A minibinder against nucleoid-associated protein KY440_08315

The surface covered by the binder was largely helical and rich in methionine, leucine and alanine, with glutamines along its margins and a glycine-rich stretch near the chain's end. It belonged to the target, nucleoid-associated protein KY440_08315 from Actinomycetota, of which the sequence here may be one domain. The 78-residue binder met it mainly through its first and third helices.

Target sequence: MQQLMKQAQKMQQQLAQAQEQLAATEVSGTAGGGLVTATVTGSGEVLAVKIDPKAVDPDDVESLEDLVVAAIRDAASNAQELQQTTMGPLAGGLGGLGLPGM

Starting binder: SDDDDDARRQAFFRAVLARARALFEGIERESRDPHDRRVARRALRALDEIEDIVDDNPKLTIVQFLEIALNKLIPAFQ

The two are predicted to dock like this:
């Protein structure tokens, strides 16, 4: 049982370190072939949206709104992929907590 | 797609939890140490809570899963 606590404490330290790394990393997403770009952190906080003026039609604001949502969703999906790559091995270790020498 | 990614994460979380559950069920059933059996029972209750959260949150991220799982399991080991 002491090995179990040591392993869990190590995982907690690794999680904290990975969360700091994710918060410091920027991930982008796009829509409309690059007309709209969103930037988020690896933890999913939205930092910026950049809109190419070519995407702006005052008579069709709904299309721009759709592109902005799509770009943010693309960025969030890419951030989730980064989280999976960063955390996947750590999460897999959780299933082994009960094993001696894990 | 987003739905496929959500399902893949959910399946991964459930596989991790199932493996952990099997190990603690084995300890509860077979350990001669009463302390180890008490730890296993607390861990199994924590796993029940984690499973409910996973089932109730189809968009749960791996970071959220790890935070929740460790916060609920570590006290069971003490």
């Amino acid at each position: 049982m002491q090995q179990l606590m040591k392993q869990a404490q190590k995982m907690q330290q690794q999680l904290a370190q990975a969360q700091e790394q994710l918060a410091a990393t920027e991930v982008s997403g796009t829509a409309g072939g690059g007309l709209v770009t969103a930037t988020v952190t690896g933890s999913g906080e939205v930092l910026a949206v950049k809109i190419d003026p070519k995407a702006v039609d005052p008579d069709d604001v709904e299309s721009l709104e759709d592109l902005v949502v799509a770009a943010i969703r693309d960025a969030a999906s890419n951030a989730q992929e980064l989280q999976q790559t960063t955390m996947g091995p750590l999460a897999g270790g959780l299933g082994g907590l009960g094993l001696p020498g894990m | 797609s987003d739905d496929d990614d959500d399902a893949r994460r959910q399946a991964f979380f459930r596989a991790v939890l199932a493996r952990a559950r099997a190990l603690f069920e084995g300890i509860e059933r077979e350990s001669r140490d009463p302390h180890d059996r008490r730890v296993a029972r607390r861990a199994l209750r924590a796993l029940d809570e984690i499973e409910d959260i996973v089932d109730d949150n189809p968009k749960l991220t791996i970071v959220q899963f790890l935070e929740i799982a460790l916060n609920k399991l570590i006290p069971a080991f003490q």

All structures and binding effects described here were inferred by computation, not observed in experiments. Each round mutated the parent sequence, meaning the best binder so far. Residues belong to the binder unless assigned to the target.

1. The first round combined p.Ile62Leu, p.Phe65Tyr, p.Leu66Gln and p.Ile74Val in helix 3. Ile62 and Leu66 had shared target Met87 and Ala91, Phe65 had met target Leu94, and Ile74 had covered target Met5, Ala8 and Gln12. The variant was a far poorer predicted binder and could not be placed reliably. Putting a polar glutamine among hydrophobic side chains was a plausible cause, though it was not tested alone.

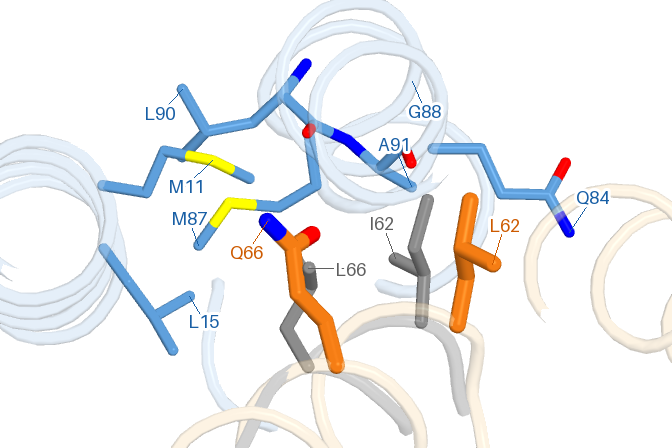
Mutations p.Leu66Gln and p.Ile62Leu near target Leu15, Met87 and Ala91, with old side chains gray, new ones orange and target residues blue. Dashes in these pictures mark polar contacts in a single prediction; the text goes by what most predictions agree on, which may be fewer bonds.

2. Mutations p.Arg19His and p.Leu23Val in helix 1 accompanied p.Glu67Lys and p.Leu73Phe in helix 3. Arg19 and Leu23 had lain along the target's glycine-rich tail, Glu67 had hydrogen-bonded to target Gln19, and Leu73 had grazed target Leu94 and Leu97. The set underperformed in silico. The binder sat differently, with His19 hydrogen-bonded to target Gln7 and Val23 against target Leu4, Gln7 and Ala8, an arrangement that apparently suited helix 1 less well.

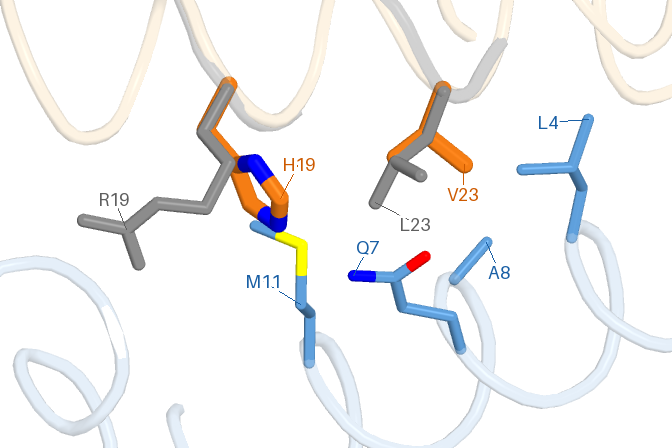
Mutations p.Arg19His and p.Leu23Val near target Leu4, Gln7, Ala8 and Met11, with the old binder laid onto the new pose.

3. This round introduced p.Val16Met, p.Leu23Ile, p.Leu66Ala and p.Ile74Tyr. Val16 and Leu23 had touched the target's tail, Leu66 had nestled among target Leu15, Met87, Leu90 and Ala91, and Ile74 had faced target Ala8. The combination was computed to be strongly unfavorable, and no dependable complex emerged. Alanine may have underfilled one hydrophobic site while tyrosine crowded another.

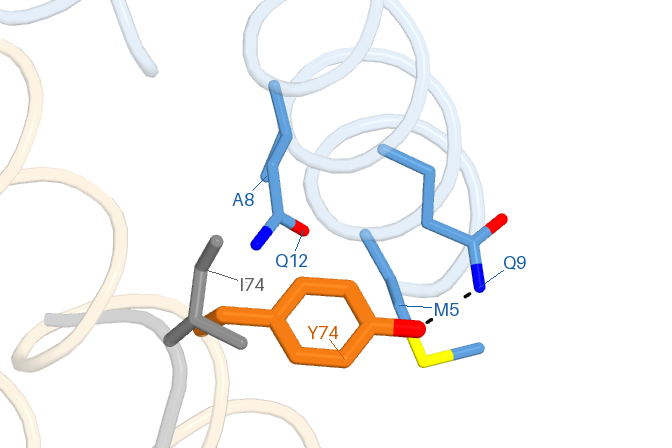
Mutation p.Ile74Tyr beside target Met5, Ala8, Gln9 and Gln12.

4. Next came p.Arg19Gln, p.Ile62Met and p.Phe77Pro. Arg19 had rested on target Gly95, Ile62 on target Gln83, Gln84, Met87 and Ala91, and Phe77 on target Leu4, Met5, Ala8 and Leu97. The variant underperformed severely in silico, and its position was uncertain. Proline lacks both an aromatic ring and a backbone hydrogen-bond donor, so it may have cost contact and frayed the end of helix 3.

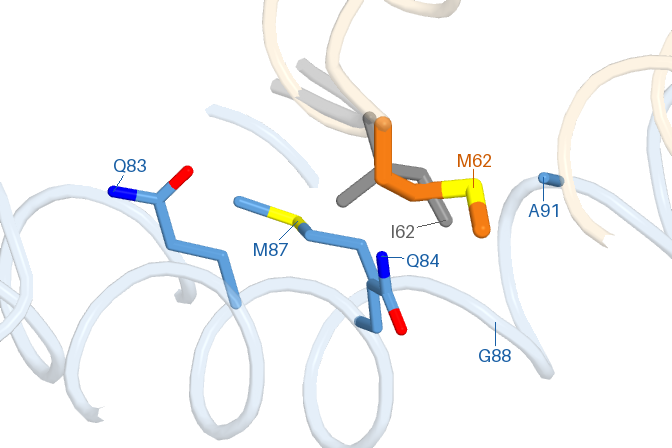
Mutation p.Ile62Met beside target Gln83, Gln84, Met87 and Ala91.

5. Helix 1 received p.Asp5Glu, p.Arg19Met and p.Ala20Leu. Asp5 had been near the like charge of target Glu81, Arg19 had met target Gly95, and Ala20 had only brushed target Leu94 and Gly95. The result was computed to be about neutral, and the parent sequence was retained. Glu5 found no steady partner, Met19 kept the glycine contact, and Leu20 reached target Leu94 and Leu97. Phe65 meanwhile lost target Leu94, suggesting that one hydrophobic contact had been traded for another.

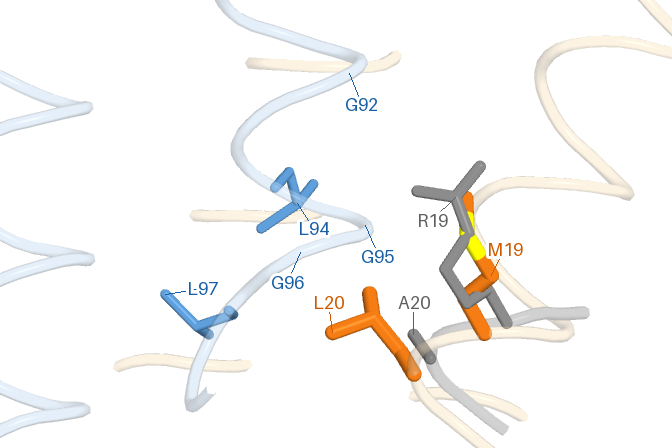
Mutations p.Ala20Leu and p.Arg19Met near target Leu94, Gly95 and Leu97.

6. This round joined p.Leu23Gln, p.Phe24Tyr, p.Val63Ile and p.Ile74Thr. Leu23 had contacted target Gly96 and Leu99, Phe24 target Leu4, Val63 target Gln19, Gln83 and Met87, and Ile74 target Met5, Ala8 and Gln12. The variant was a poorer predicted binder. Gln23 met target Gly95, Tyr24 hydrogen-bonded to the backbone of target Leu97, and Ile63 kept the same partners. The smaller, more polar Thr74 hardly reached its site, which may have outweighed the new bond.

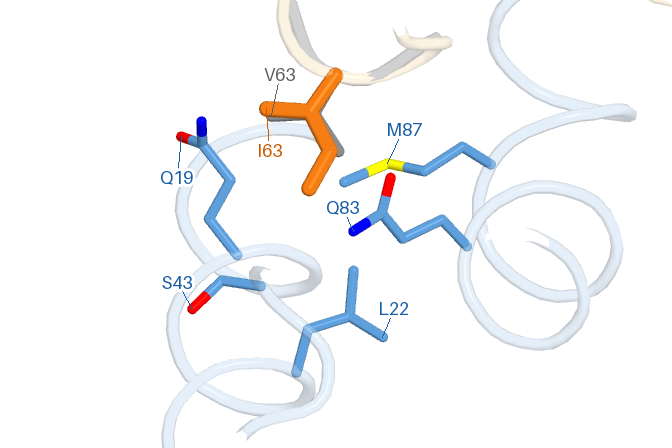
Mutation p.Val63Ile among target Gln19, Leu22, Gln83 and Met87.

7. The mutations were p.Arg9Tyr in helix 1 and p.Leu66Trp and p.Leu70Val in helix 3. Arg9 had hydrogen-bonded to target Gln80, Leu66 had occupied the patch around target Met87, and Leu70 had covered target Met11 and Gln12. They were computed to be highly unfavorable. Tyr9 bonded to target Gln84 and Trp66 added target Met11 and Leu94, but Glu67 lost its hydrogen bond and Phe77 left target Ala8. The bulky indole perhaps gained contacts at the expense of the whole helix's fit.

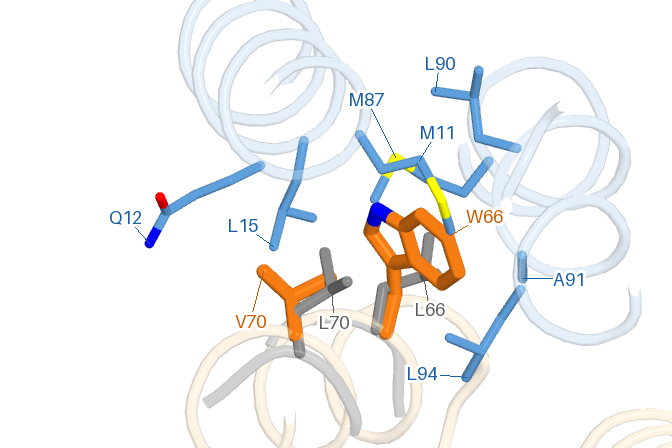
Mutations p.Leu66Trp and p.Leu70Val near target Met11, Gln12, Leu15, Met87 and Leu94.

8. Here p.Arg9Thr, p.Thr61His, p.Ile62Ser and p.Gln78Leu came together. Arg9 had bonded to target Gln80, which the loop residue Thr61 skimmed; Ile62 had lain against target Met87 and Ala91, and the terminal Gln78 against target Met5. A much poorer predicted binder resulted, with no trustworthy placement. Small, polar serine probably could not replace the nonpolar surface of Ile62, although the other mutations may have contributed.

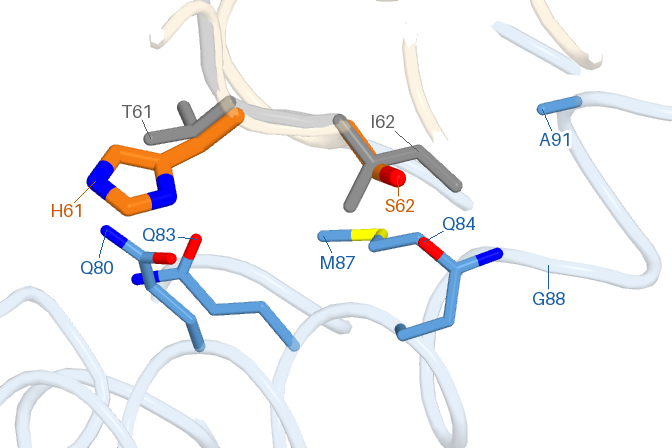
Mutations p.Ile62Ser and p.Thr61His near target Gln80, Gln83 and Met87, with the variant laid onto the earlier design's pose.

9. This round made p.Ile27Leu, p.Val63Ile, p.Glu67Asp and p.Leu73Ala. Ile27 in helix 1 had touched target Met1, Val63 and Glu67 had shared target Gln19, and Leu73 had lightly met target Leu94 and Leu97. In silico, the variant underperformed. Leu27 and Ile63 preserved their contacts, whereas Asp67 lost target Gln19 and Ala73 had no lasting partner. Shortening these helix 3 side chains may have mattered, but contacts were also gained elsewhere, leaving the cause unclear.

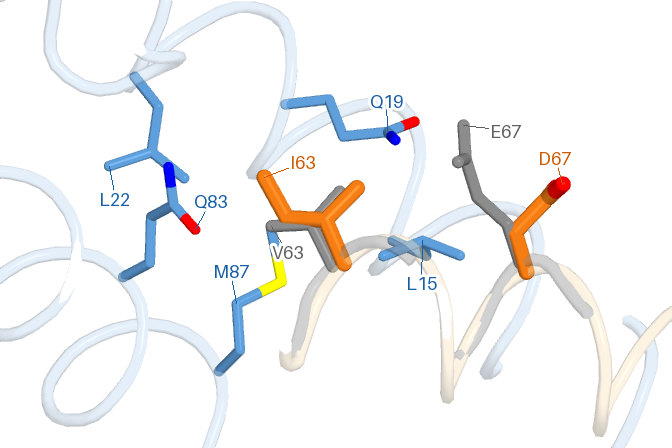
Mutations p.Val63Ile and p.Glu67Asp near target Leu15, Gln19, Gln83 and Met87.

10. Mutations p.Ala20Leu, p.Leu66Val and p.Phe77Met followed. Ala20 had brushed the target's tail, Leu66 had met target Leu15, Met87, Leu90 and Ala91, and Phe77 had spanned target Leu4, Met5, Ala8 and Leu97. The variant outperformed the start in silico and became the parent sequence. Val66 kept those partners and added target Leu94, while Leu20 reached target Leu94 and Leu97. Met77 retained only target Met5, Phe24 and Phe65 loosened their contacts, and Glu67 lost its hydrogen bond. Since Leu20 had appeared in the neutral fifth round, a good fit of compact valine was a plausible, unproven explanation.

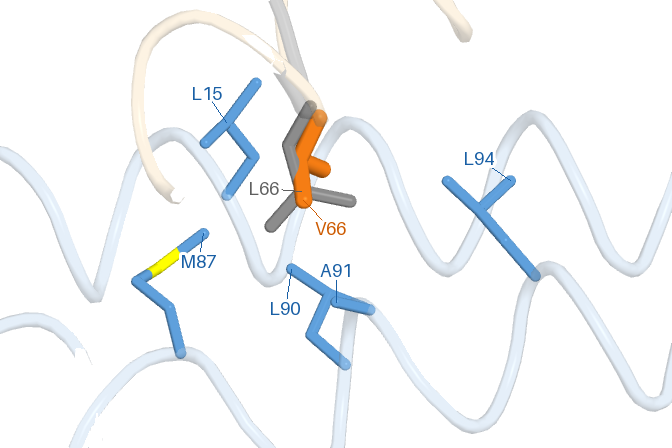
Mutation p.Leu66Val among target Leu15, Met87, Leu90, Ala91 and Leu94.

11. Polar positions changed through p.Arg9Lys, p.Glu67Lys and p.Asn71Ala. In the new parent sequence, Arg9 had grazed target Gln80 and Gln84, Glu67 had leaned on target Leu15, and Asn71 in helix 3 had hydrogen-bonded to target Gln12. The set was computed to be unfavorable. Both lysines kept similar contacts and Arg19 gained a bond to the backbone of target Gly95, but Ala71 was unengaged. The missing amide or the charge reversal at position 67 could have been responsible.

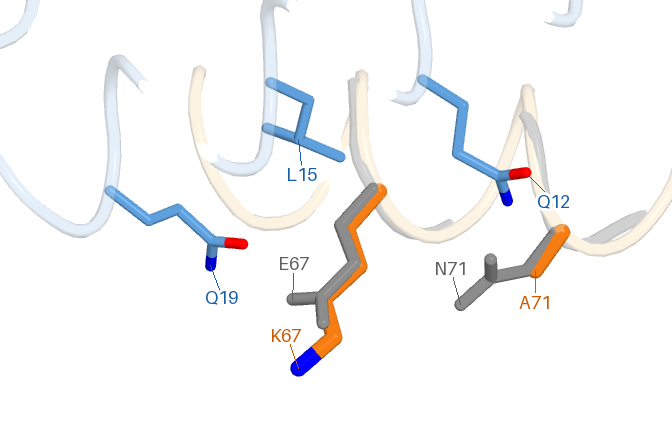
Mutations p.Glu67Lys and p.Asn71Ala beside target Gln12, Leu15 and Gln19.

12. This round combined p.Phe24His, p.Ala69Pro and p.Gln78His. Phe24 and Ala69 had made marginal contact with target Leu4 and Leu94, respectively, and Gln78 had rested on target Met5. The variant was a far poorer predicted binder. It adopted another orientation, with Pro69 against target Leu15, His24 just reaching target Ala8 and His78 free. Proline within helix 3 may have distorted the main binding face.

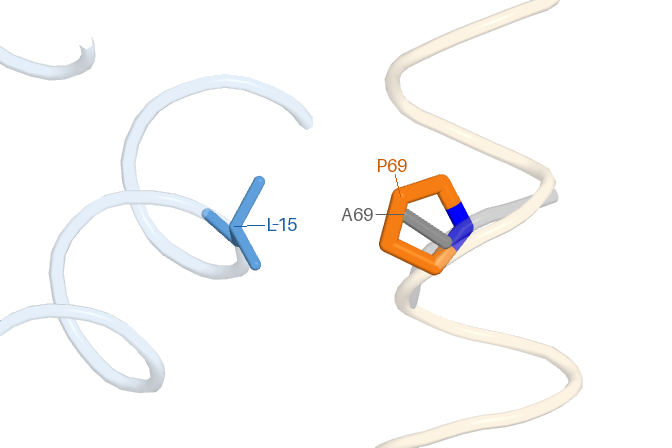
Mutation p.Ala69Pro beside target Leu15, with the old binder laid onto the new pose.

13. Next were p.Val16Phe, p.Asp36Met and p.Gln78Val. Val16 had contacted target Leu94, Asp36 in helix 2 target Met1, and Gln78 target Met5. The design underperformed by a wide margin in silico and yielded no reliable binding geometry. A phenyl ring at position 16 may have been too large to let helix 1 approach the target closely.

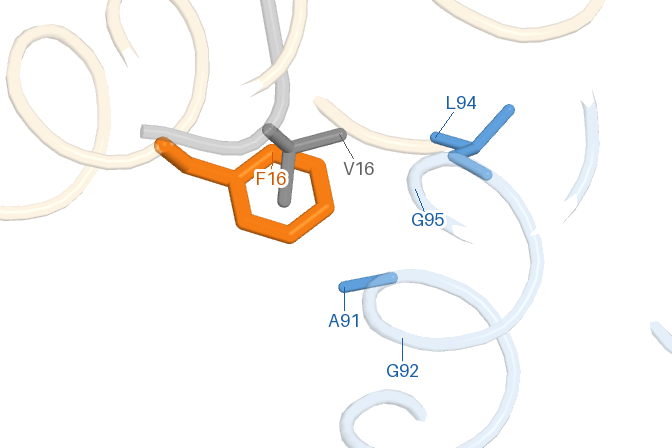
Mutation p.Val16Phe near target Ala91, Gly92, Leu94 and Gly95.

14. The binder received p.Leu23Lys, p.Val66Asp and p.Ala69Leu. Leu23 had touched target Leu4 and Leu97, Val66 had filled the patch around target Met87, and Ala69 had skimmed target Leu94. These mutations were computed to be very unfavorable, and the complex could not be modelled with confidence. Aspartate was the likeliest cause, since burying a carboxylate among nonpolar groups strips away its water without supplying a partner.

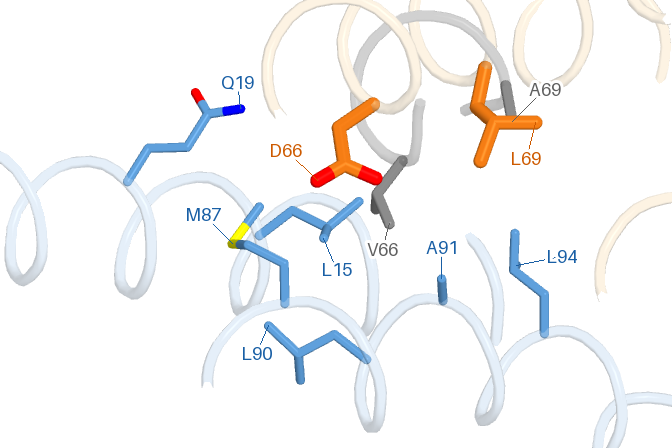
Mutations p.Val66Asp and p.Ala69Leu near target Leu15, Met87, Leu90 and Leu94.

15. This round brought p.Phe12Val, p.Leu70Ile, p.Met77Lys and p.Gln78Val. Phe12 in helix 1 had met target Ala91, Leu70 had bridged target Ala8, Met11, Gln12, Leu15 and Leu94, and the last two residues had shared target Met5. The outcome was a much poorer predicted binder. Val12 and Lys77 had no steady partners, Val78 scarcely reached target Met5, Ile70 lost target Ala8, Val66 lost target Leu15, and Asn71 lost its hydrogen bond. Thinner hydrophobic coverage at several sites probably added up.

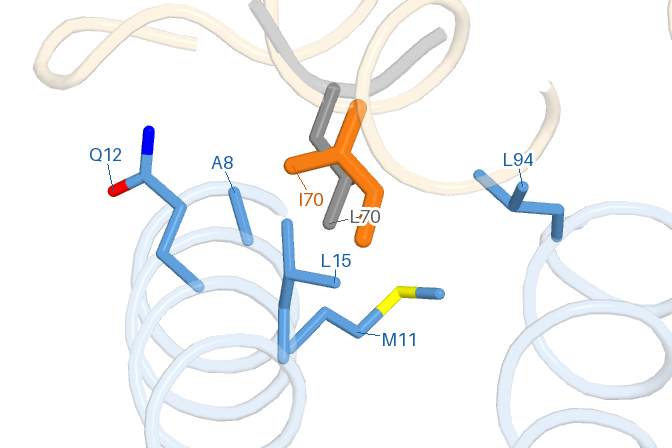
Mutation p.Leu70Ile among target Ala8, Met11, Gln12, Leu15 and Leu94.

16. Mutations p.Phe12Glu and p.Val16Ile came with the reversions p.Leu20Ala and p.Met77Phe. Phe12 had touched target Ala91, Val16 target Leu94, Leu20 target Leu94 and Leu97, and Met77 target Met5. The set was computed to be favorable and was carried forward as the parent sequence. Glu12 hydrogen-bonded to target Gln84, Ile16 covered target Ala91, Gly92 and Leu94, Ala20 met target Gly95, and Phe77 engaged target Leu4, Ala8 and Leu97. Phe65 regained target Leu94, although Asn71 lost its bond. A polar partner at the rim and fuller nonpolar contact may both have helped, but their shares could not be separated.

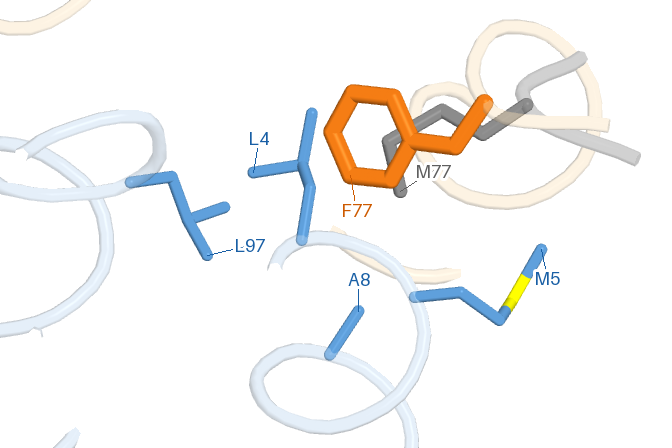
Mutation p.Met77Phe among target Leu4, Met5, Ala8 and Leu97.

17. The mutations were p.Asp2Tyr, p.Phe65Lys and p.Gln78Trp. Asp2 had made no regular contact, while Phe65 had lain against target Leu94 and Gln78 against target Met5. The variant greatly underperformed in silico, with no credible placement. Lysine was presumably a poor neighbor for the target's leucine, though the bulky terminal tryptophan could also have interfered.

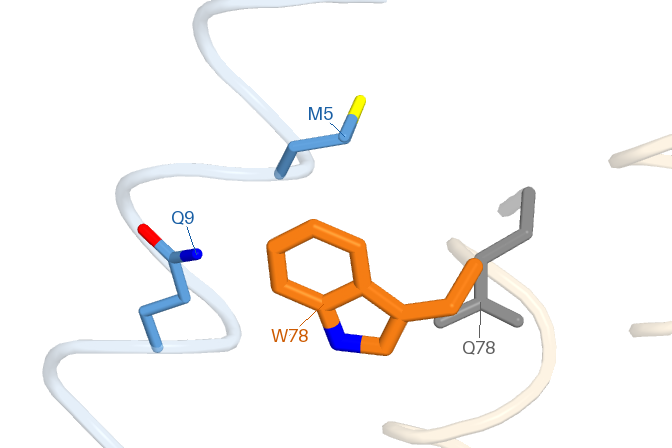
Mutation p.Gln78Trp beside target Met5 and Gln9.

18. This round joined p.Arg19Met, p.Leu23Ser, p.Asp36Ile and p.Glu67Ser. Arg19 had met target Gly95, Leu23 target Gly96 and Leu99, Asp36 target Met1, and Glu67 target Leu15. The variant was a comparable predicted binder, so the parent sequence stayed. Met19 and Ile36 kept the same partners, Ser23 shifted to target Gly98, and Ser67 only grazed target Leu15. Phe77 gained target Met5 while Arg9 lost its bond to target Gln80. The mutated positions appeared tolerant, unless opposing effects cancelled.

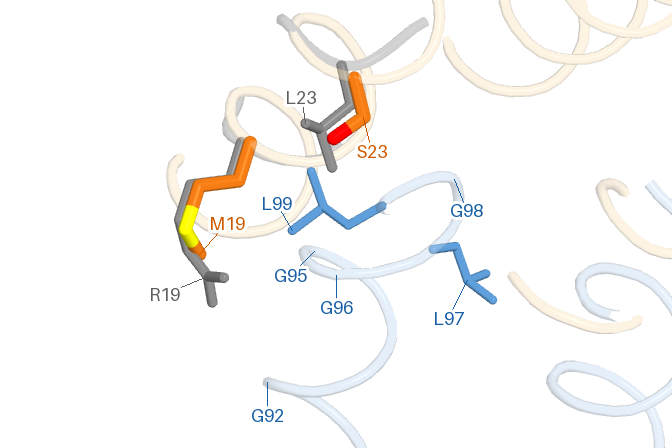
Mutations p.Leu23Ser and p.Arg19Met along target Gly95, Gly96, Gly98 and Leu99.

The best design was that of round 16, a far better predicted binder than the start, with a confidently modelled interface. It retained p.Leu66Val from round 10 and added p.Phe12Glu and p.Val16Ile, while positions 20 and 77 had returned to their original residues.

Final binder: SDDDDDARRQAEFRAILARARALFEGIERESRDPHDRRVARRALRALDEIEDIVDDNPKLTIVQFVEIALNKLIPAFQ

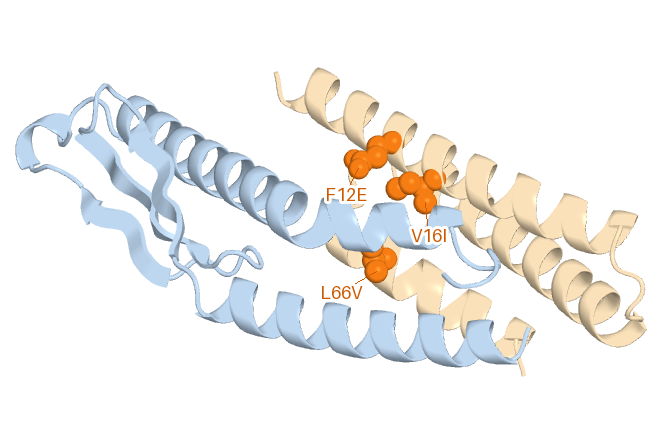
The whole final complex, with the target pale blue, the binder pale orange and side chains that differ from the start as orange spheres.

Because mutations always came in groups, the preferences at single positions remained inferences. Above all, the predictions favored an intact helix 3 with a continuous hydrophobic face. Ile62, Val63 and a compact Val66 surrounded target Met87, Phe65 and Leu70 met target Leu94, and Ile74 and an aromatic Phe77 covered the region around target Ala8. On helix 1, they favored a medium-sized aliphatic residue at position 16 against target Ala91, Gly92 and Leu94, together with a glutamate at position 12 that could hydrogen-bond to target Gln84. Alanine sufficed at position 20, and positions 19, 23, 36 and 67 accepted some quite different side chains.

The predictions disfavored designs with polar, charged, very small or very bulky residues at position 66, serine at 62, lysine at 65 or 77, larger residues than isoleucine at 16, or proline in helix 3. Even conservative replacements at positions 62, 70 and 74 appeared only in poorer predicted binders, as did every replacement of Gln78. What they favored against this target was nonpolar side chains of well-matched size in the center, with hydrogen-bonding groups at the glutamine-lined edge.